The target is the carrier domain of EasA, a nonribosomal peptide synthetase from Emericella nidulans, and the binder is a nanobody.

Target sequence: TNNEVVEKDIREICAEVLRRPVGKIKLDKSFIAQGGDSLLAIKLMARCGEAGYTITINDMLQATSIRELCQSVKLAE

Starting nanobody: QVQLQESGGGLVQPGGSLRLSCAASGSTSSIRRMGWYRQAPGKQRELVAAIHDDHSALYADSVKGRFTISRDNAKNTVYLQMNSLKPEDTAVYYCTARLAGYAEQYWGQGTQVTVSS

In silico complex, binder last:
């Protein structure tokens, strides 16, 4: 489904941004809980945009997990 | 590094079908994702469909049920089968590829699809 692809993409992008192996990125934890900060959040937004996914800072602050964040993603225009 | 060559665009009547192809060449050892974007005159470019190397696929709502993306990993080639075409599908269609471990995408030059009676 779309959700499966979005989750795989964002998990990989999170791994790149956090400089961690993709297997260490937990979908049930937030980006911040896994070592993200405001600077890295901006980088995550930019990288996701390149993959066709629009995520706002507000979306990231409201999400309690990467899985929840993926549900708020909009396909970019 | 990675070159993308689209083919299969053209002029078709509403309700018709087209099949787009895009072959990747160059440094293609690990292409995680291939996909299609489109841009109509006066509009922003939009993601149409994407497919990962495990064949899981994503579709824009506007094309779901009508378009099918597939890929041949041995040939590093992605396909877009477009059925039940509408005038609203008229656009330049761009092929993309993303290597494993990278967020940056490579882009093809585009192929024109025109749906008109």
């Amino acid at each position: 489904t779309n959700n499966e692809v979005v989750e795989k993409d964002i998990r990989e992008i999170c791994a790149e941004v956090l400089r961690r192996p993709v297997g260490k990125i937990k979908l049930d934890k937030s980006f911040i809980a896994q070592g993200g900060d405001s600077l890295l959040a901006i980088k995550l937004m930019a990288r996701c945009g390149e993959a066709g996914y629009t995520i706002t800072i507000n979306d990231m602050l409201q999400a309690t997990s990467i899985r929840e964040l993926c549900q708020s993603v909009k396909l970019a225009e | 590094q990675v070159q993308l060559q689209e083919s299969g665009g053209g002029l078709v009547q509403p309700g018709g079908s087209l099949r787009l192809s895009c072959a990747a060449s160059g440094s293609t050892s690990s292409i995680r994702r291939m996909g299609w974007y489109r841009q109509a005159p006066g509009k922003q470019r939009e993601l149409v469909a994407a497919i990962h190397d495990d064949h899981s696929a994503l579709y824009a709502d506007s094309v779901k049920g009508r378009f099918t993306i597939s890929r041949d990993n041995a040939k590093n080639t992605v396909y877009l089968q477009m059925n039940s075409l509408k005038p609203e599908d008229t656009a330049v269609y761009y092929c993309t590829a993303r290597l494993a471990g990278y967020a940056e995408q490579y882009w093809g030059q585009g192929t024109q699809v025109t749906v008109s009676s």

The site is mostly helical. On the target, one stretch presents Asn2, Val5, Lys8 and the acidic Asp9, Glu12 and Glu16. Another supplies Arg47, Glu50 and Ala51, followed by Tyr53 on a strand, while Leu75 to Glu77 form a loop. Numbering runs sequentially along each chain, not by an antibody scheme. All structures and binding effects here are computed, not measured.

## Mutant 1: Arg33 and Ala103

Put simply, Arg33→Ser with Ala103→Val is predicted to make the nanobody stick far less tightly. No reliable pose emerges. Arg33, in CDR1, normally forms a salt bridge with the target's Asp9 and hydrogen bonds to its Tyr53 and Ala51 backbone, a span serine probably cannot cover. Valine also adds bulk in CDR3 against the target's Arg47, so either change could matter.

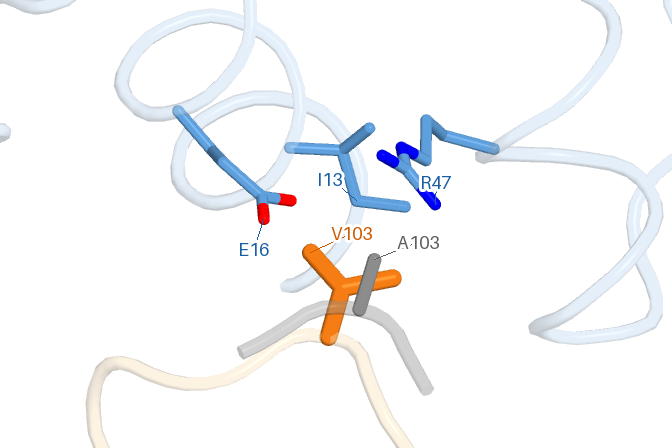
Ala103→Val near the target's Ile13, Glu16 and Arg47, with the old side chain gray, the new one orange and target residues blue. In every panel, a dashed line is a polar contact in that particular model; the text goes by what most predictions agree on, which may be fewer bonds.

## Mutant 2: Asp54 and Leu58

Here's the deal with Asp54→Glu plus Leu58→Tyr, both in CDR2: predicted binding is worse. Glutamate keeps the salt bridge to the target's Lys8, though the nanobody's Ser56 loses its hydrogen bond there. Leucine nestles among the target's Asn2, Val5, Tyr53 and Leu75, whereas tyrosine trades Tyr53 for Val6, perhaps a poorer fit.

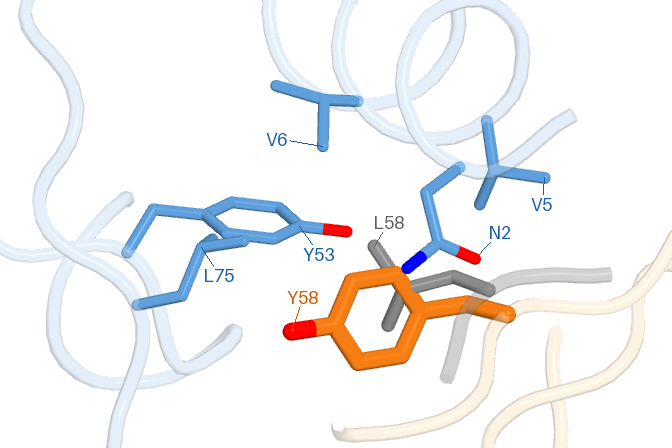
Leu58→Tyr with the target's Asn2, Val5, Val6, Tyr53 and Leu75.

## Mutant 3: Arg32 and Leu58

With Arg32→Lys and Leu58→Arg, binding is expected to fall sharply, and the model finds no convincing pose. Lysine preserves the CDR1 charge that pairs with the target's Glu12. Putting a charge in leucine's largely greasy spot looks more disruptive, though this pair cannot separate the two.

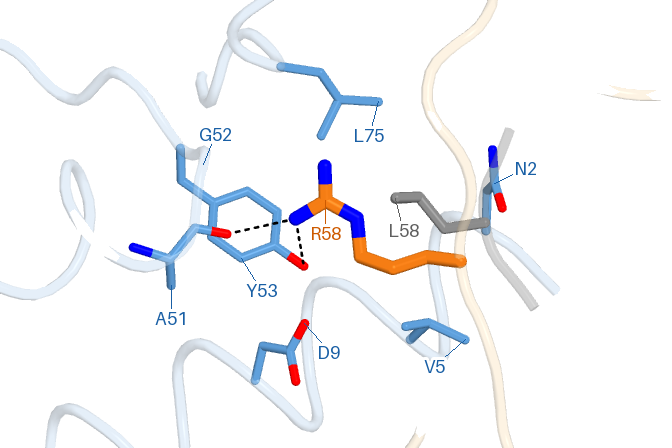
Leu58→Arg with target residues including Val5, Tyr53 and Leu75.

## Mutant 4: His52 and Gln105

With His52→Arg and Gln105→His in place, the target is predicted to be engaged better, making this the best design so far. In CDR2, His52 hydrogen bonds to the target's Asp9; arginine forms salt bridges to both Asp9 and Glu12 while still lying against Val5 and Lys8. A long cation plausibly suits those neighbouring acids.

In CDR3, His105 swaps a hydrogen bond to the target's Glu50 backbone for packing on Glu50 and Ala51. The nanobody's Glu104 also gains a salt bridge to the target's Arg47, so the credit is hard to assign.

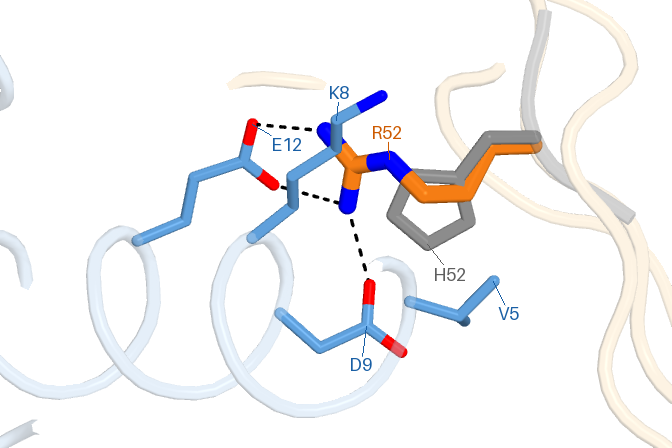
His52→Arg with the target's Val5, Lys8, Asp9 and Glu12.

## Mutant 5: Arg52 and Glu104

Arg52→Ile with Glu104→Asp: a large predicted impairment. No trustworthy pose remains. Isoleucine cannot form salt bridges with the target's Asp9 and Glu12, and the shorter aspartate may struggle to reach its Arg47.

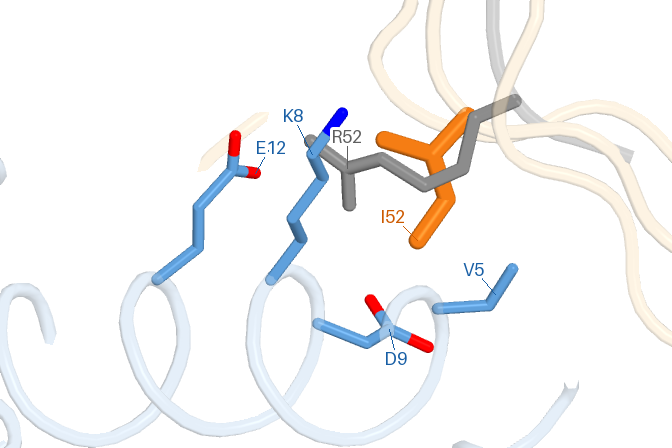
Arg52→Ile with the target's Val5, Lys8, Asp9 and Glu12.

## Mutant 6: Tyr102

For Tyr102→His, the computed result is about level with the best design so far, which stays. Either CDR3 ring only grazes the target's Glu16. The nanobody's Glu104 loses its salt bridge to the target's Arg47, suggesting that link is dispensable.

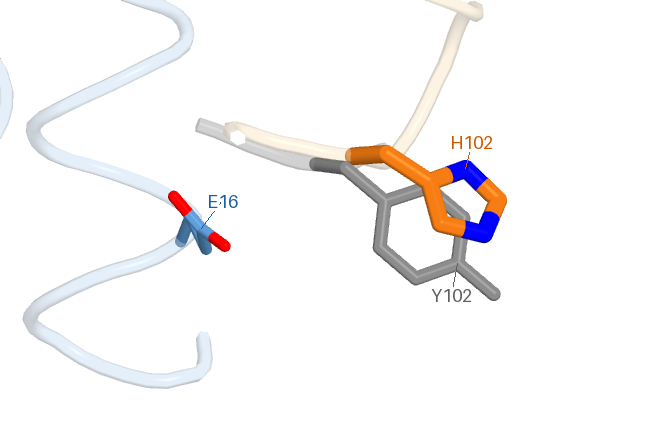
Tyr102→His beside the target's Glu16.

## Mutant 7: Arg52 and Gly101

In short, Arg52→Lys with Gly101→Thr is predicted to loosen the grip greatly, leaving no dependable pose. Lysine keeps the charge but lacks arginine's broad head, which may be needed to span the target's Asp9 and Glu12. Alternatively, threonine may strain CDR3 where glycine skims the target's Glu16.

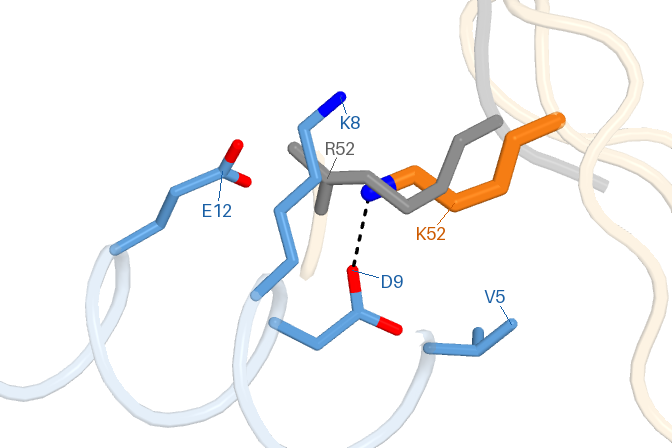
Arg52→Lys with the target's Val5, Lys8, Asp9 and Glu12.

## Mutant 8: Leu58

The story with Leu58→Phe is that modelled binding gets worse. Like tyrosine, phenylalanine touches the target's Val6 and gives up Tyr53. This lone change suggests that hydrophobicity is not enough and shape matters too.

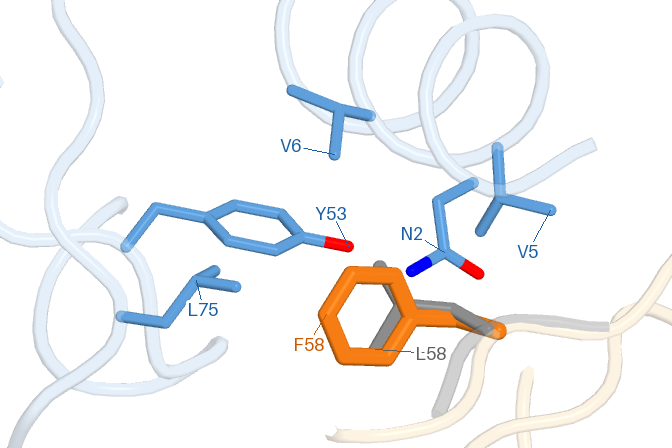
Leu58→Phe with the target's Asn2, Val5, Val6, Tyr53 and Leu75.

## Mutant 9: Arg33 and His105

Once Arg33→Lys and His105→Phe are made, binding is expected to decrease. Lysine holds the target's Asp9 and Tyr53 but loses Ala51, while phenylalanine keeps Ala51 and loses Glu50. The nanobody's framework Tyr37 also drops its hydrogen bonds to the target's backbone nearby. Together, these losses may loosen that side of the interface.

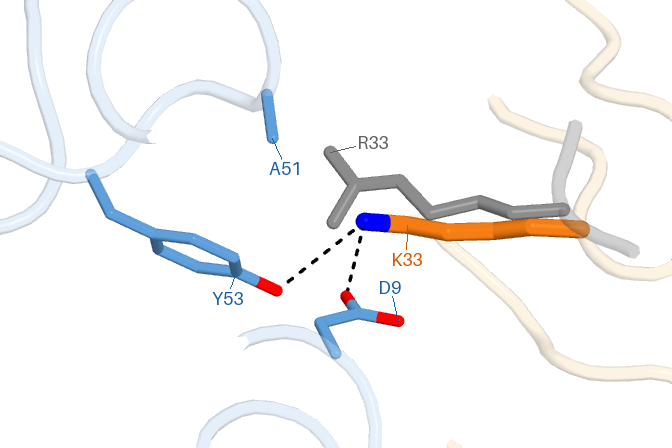
Arg33→Lys with the target's Asp9, Ala51 and Tyr53.

## Mutant 10: Arg32 and Leu58

Carrying Arg32→Phe and Leu58→Ile, the nanobody is predicted to engage the target far worse. Isoleucine keeps leucine's partners here, but phenylalanine forfeits the salt bridge to the target's Glu12 and only brushes the acids. The nanobody's Arg98 also loses its salt bridges to Asp9 and Glu12. Reduced charge pairing is a plausible cause.

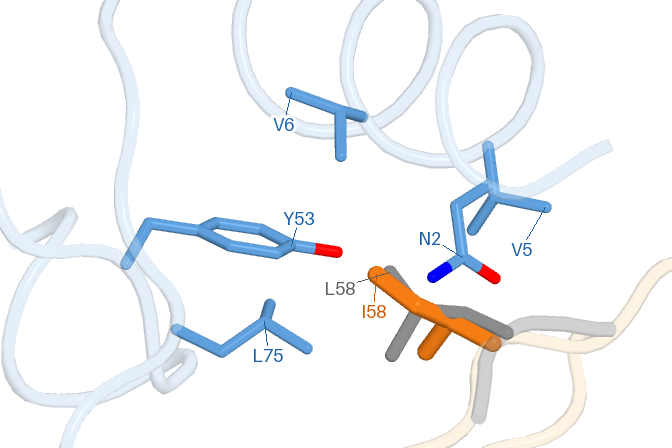
Leu58→Ile with the target's Asn2, Val5, Val6, Tyr53 and Leu75.

## Mutant 11: Leu58

Leu58→Arg alone: a severe predicted setback. Again there is no credible pose, probably because a long, charged side chain sits badly among the target's Val5, Tyr53 and Leu75. This change could be enough to explain mutant 3.

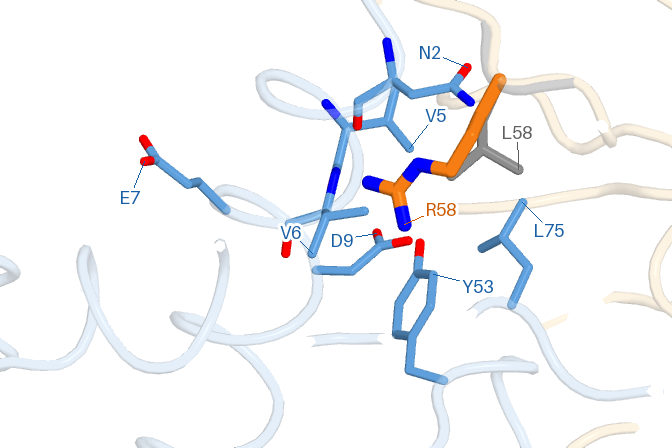
Leu58→Arg, laid onto the earlier design's pose, with target residues including Val5, Tyr53 and Leu75.

## Mutant 12: Leu58

For Leu58→Ile by itself, the prediction is a loss against the best design so far. This time isoleucine misses the target's Tyr53, and the nanobody's Arg98 moves from Asp9 and Glu12 toward Glu50 and Ala51. Even shifting a side-chain branch seems to disturb the fit.

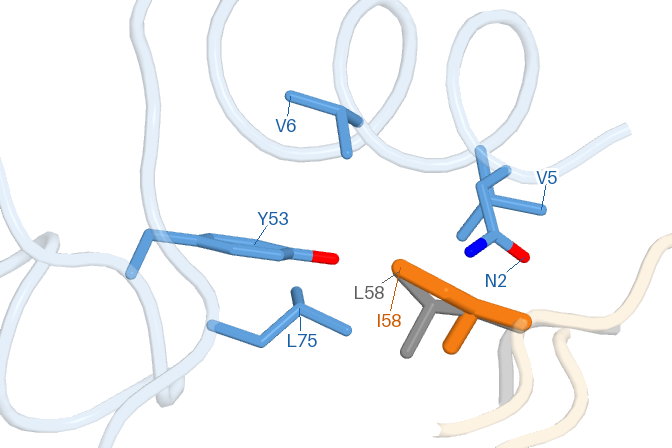
Leu58→Ile with the target's Asn2, Val5, Val6, Tyr53 and Leu75.

## Mutant 13: Arg32 and Gly101

Put simply, Arg32→Lys with Gly101→Ser is predicted to tighten binding, and both changes carry forward. Lysine keeps the salt bridge to the target's Glu12, though not arginine's packing. Serine adds a hydrogen bond to the target's Glu16, which glycine hardly touches. That small donor may help, but neither change is tested alone, and some contacts elsewhere disappear.

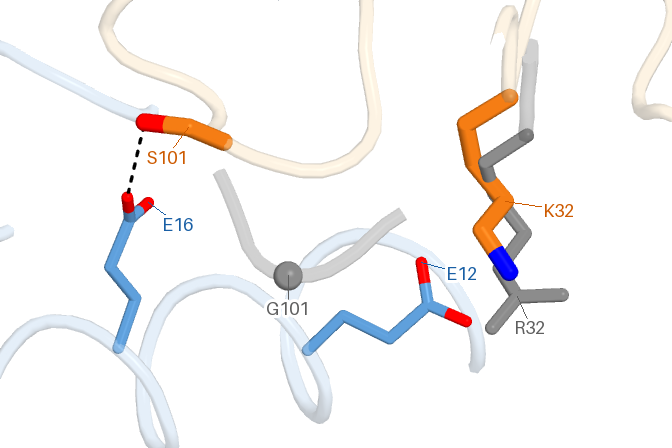
Arg32→Lys and Gly101→Ser with the target's Glu12 and Glu16.

## Mutant 14: Arg98

Here's the deal with Arg98→Leu: it is expected to bind better, and it becomes the best design so far. By now this CDR3 arginine makes only glancing contact with the target's Ala51, whereas leucine packs against both Glu50 and Ala51. The loop around it seems to settle too: Ser101's backbone hydrogen bonds to the target's Arg47, Tyr102 rests on Asp9, and His105 hydrogen bonds to Glu50.

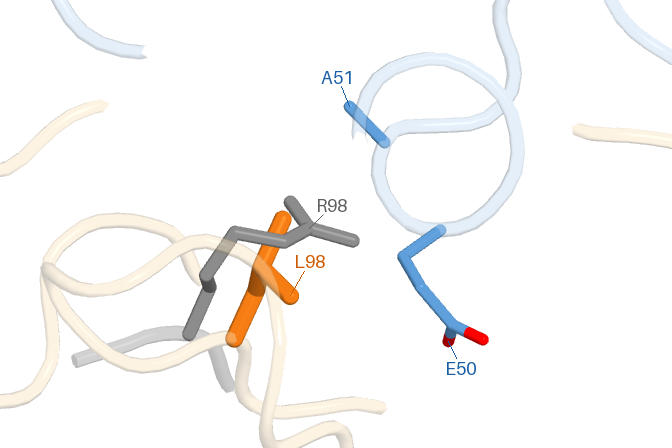
Arg98→Leu with the target's Glu50 and Ala51.

## Mutant 15: Tyr59

With Tyr59→Ser, binding is expected to stay about level, so the change is not kept. This CDR2 position hydrogen bonds to the target's Asn2 through its backbone, which probably explains why serine serves as well.

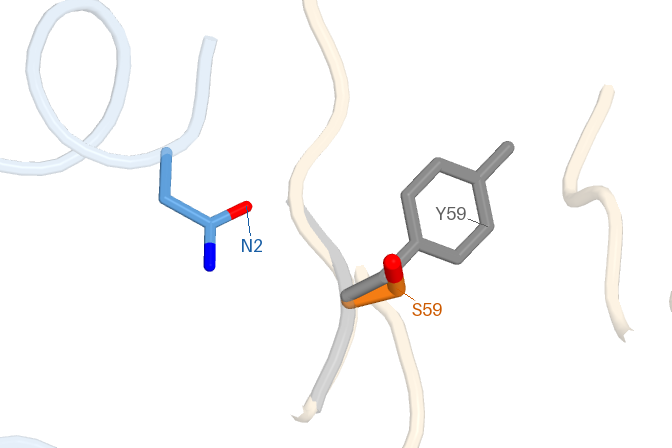
Tyr59→Ser beside the target's Asn2.

## Mutant 16: Arg52

With Arg52→His restoring the original residue, the target is predicted to be engaged far worse. Histidine manages a hydrogen bond to the target's Asp9 but loses both salt bridges and the packing on Val5 and Lys8. This single change shows how much the modelled interface now depends on arginine.

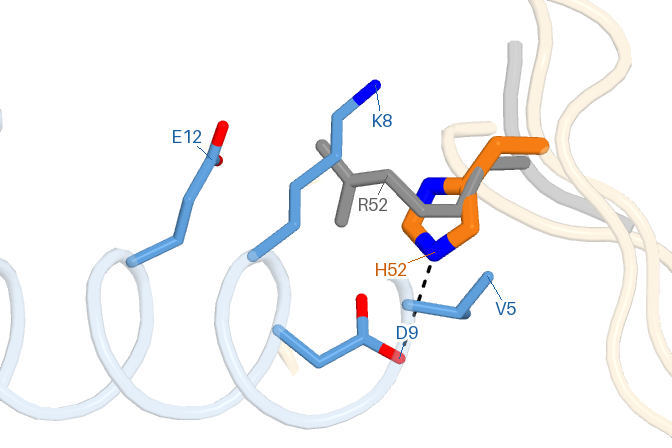
Arg52→His with the target's Val5, Lys8, Asp9 and Glu12.

## Mutant 17: Arg52 and Leu98

Arg52→Asn with Leu98→Arg: a large predicted impairment. Asparagine, short and neutral, also keeps only a hydrogen bond to the target's Asp9. The returning Arg98 contacts the target's Glu50 backbone and Ala51, leaving the lost salt bridges unreplaced.

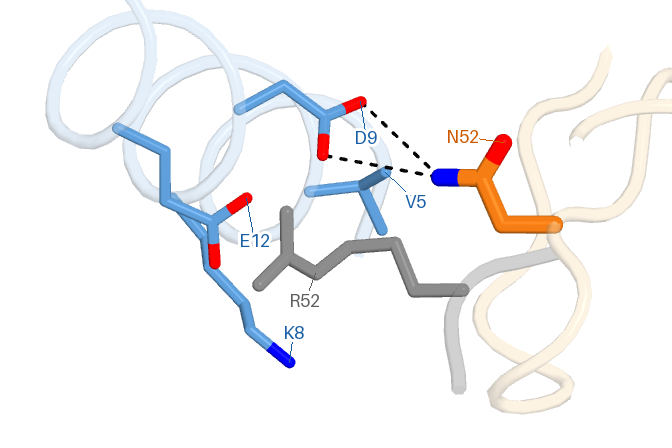
Arg52→Asn with the target's Val5, Lys8, Asp9 and Glu12.

## What this target wants

The best design overall is mutant 14, combining Arg32→Lys, His52→Arg, Arg98→Leu, Gly101→Ser and Gln105→His. It is predicted to bind far better than the start, with a confidently modelled interface.

Final nanobody: QVQLQESGGGLVQPGGSLRLSCAASGSTSSIKRMGWYRQAPGKQRELVAAIRDDHSALYADSVKGRFTISRDNAKNTVYLQMNSLKPEDTAVYYCTALLASYAEHYWGQGTQVTVSS

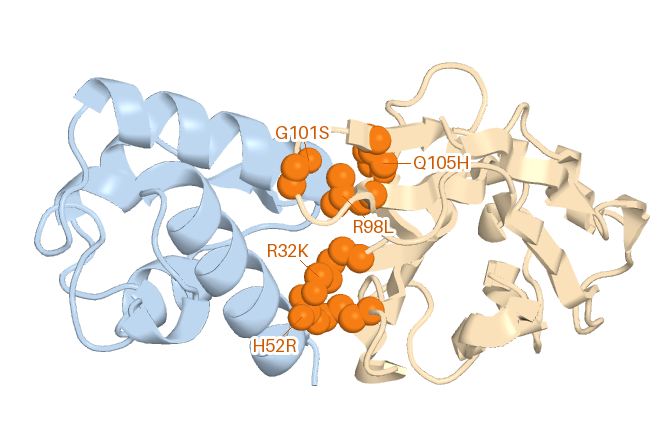
The whole final complex, with the target pale blue, the nanobody pale orange and side chains that differ from the start as orange spheres.

The predictions favor positive charge facing the target's Asp9 and Glu12. The clearest case is the nanobody's Arg52, which bridges both, supported by Arg33 on Asp9 and Lys32 on Glu12. Its Asp54 meets the target's Lys8 with the opposite polarity.

They also favor well-fitted packing: leucine at nanobody position 58 against the target's Val5, Tyr53 and Leu75, and leucine at 98 against Glu50 and Ala51. Ser101 and His105 offer useful-looking polar contacts, though each arrives with another change. Position 59 tolerates serine. Position 102 tolerates histidine early on, but its tyrosine later becomes well embedded.

On these predictions, avoid replacing Arg52 or putting a ring, a charge or even isoleucine at 58. Be wary, too, of changing Arg33 or removing the charge at 32, although that evidence comes only from paired changes.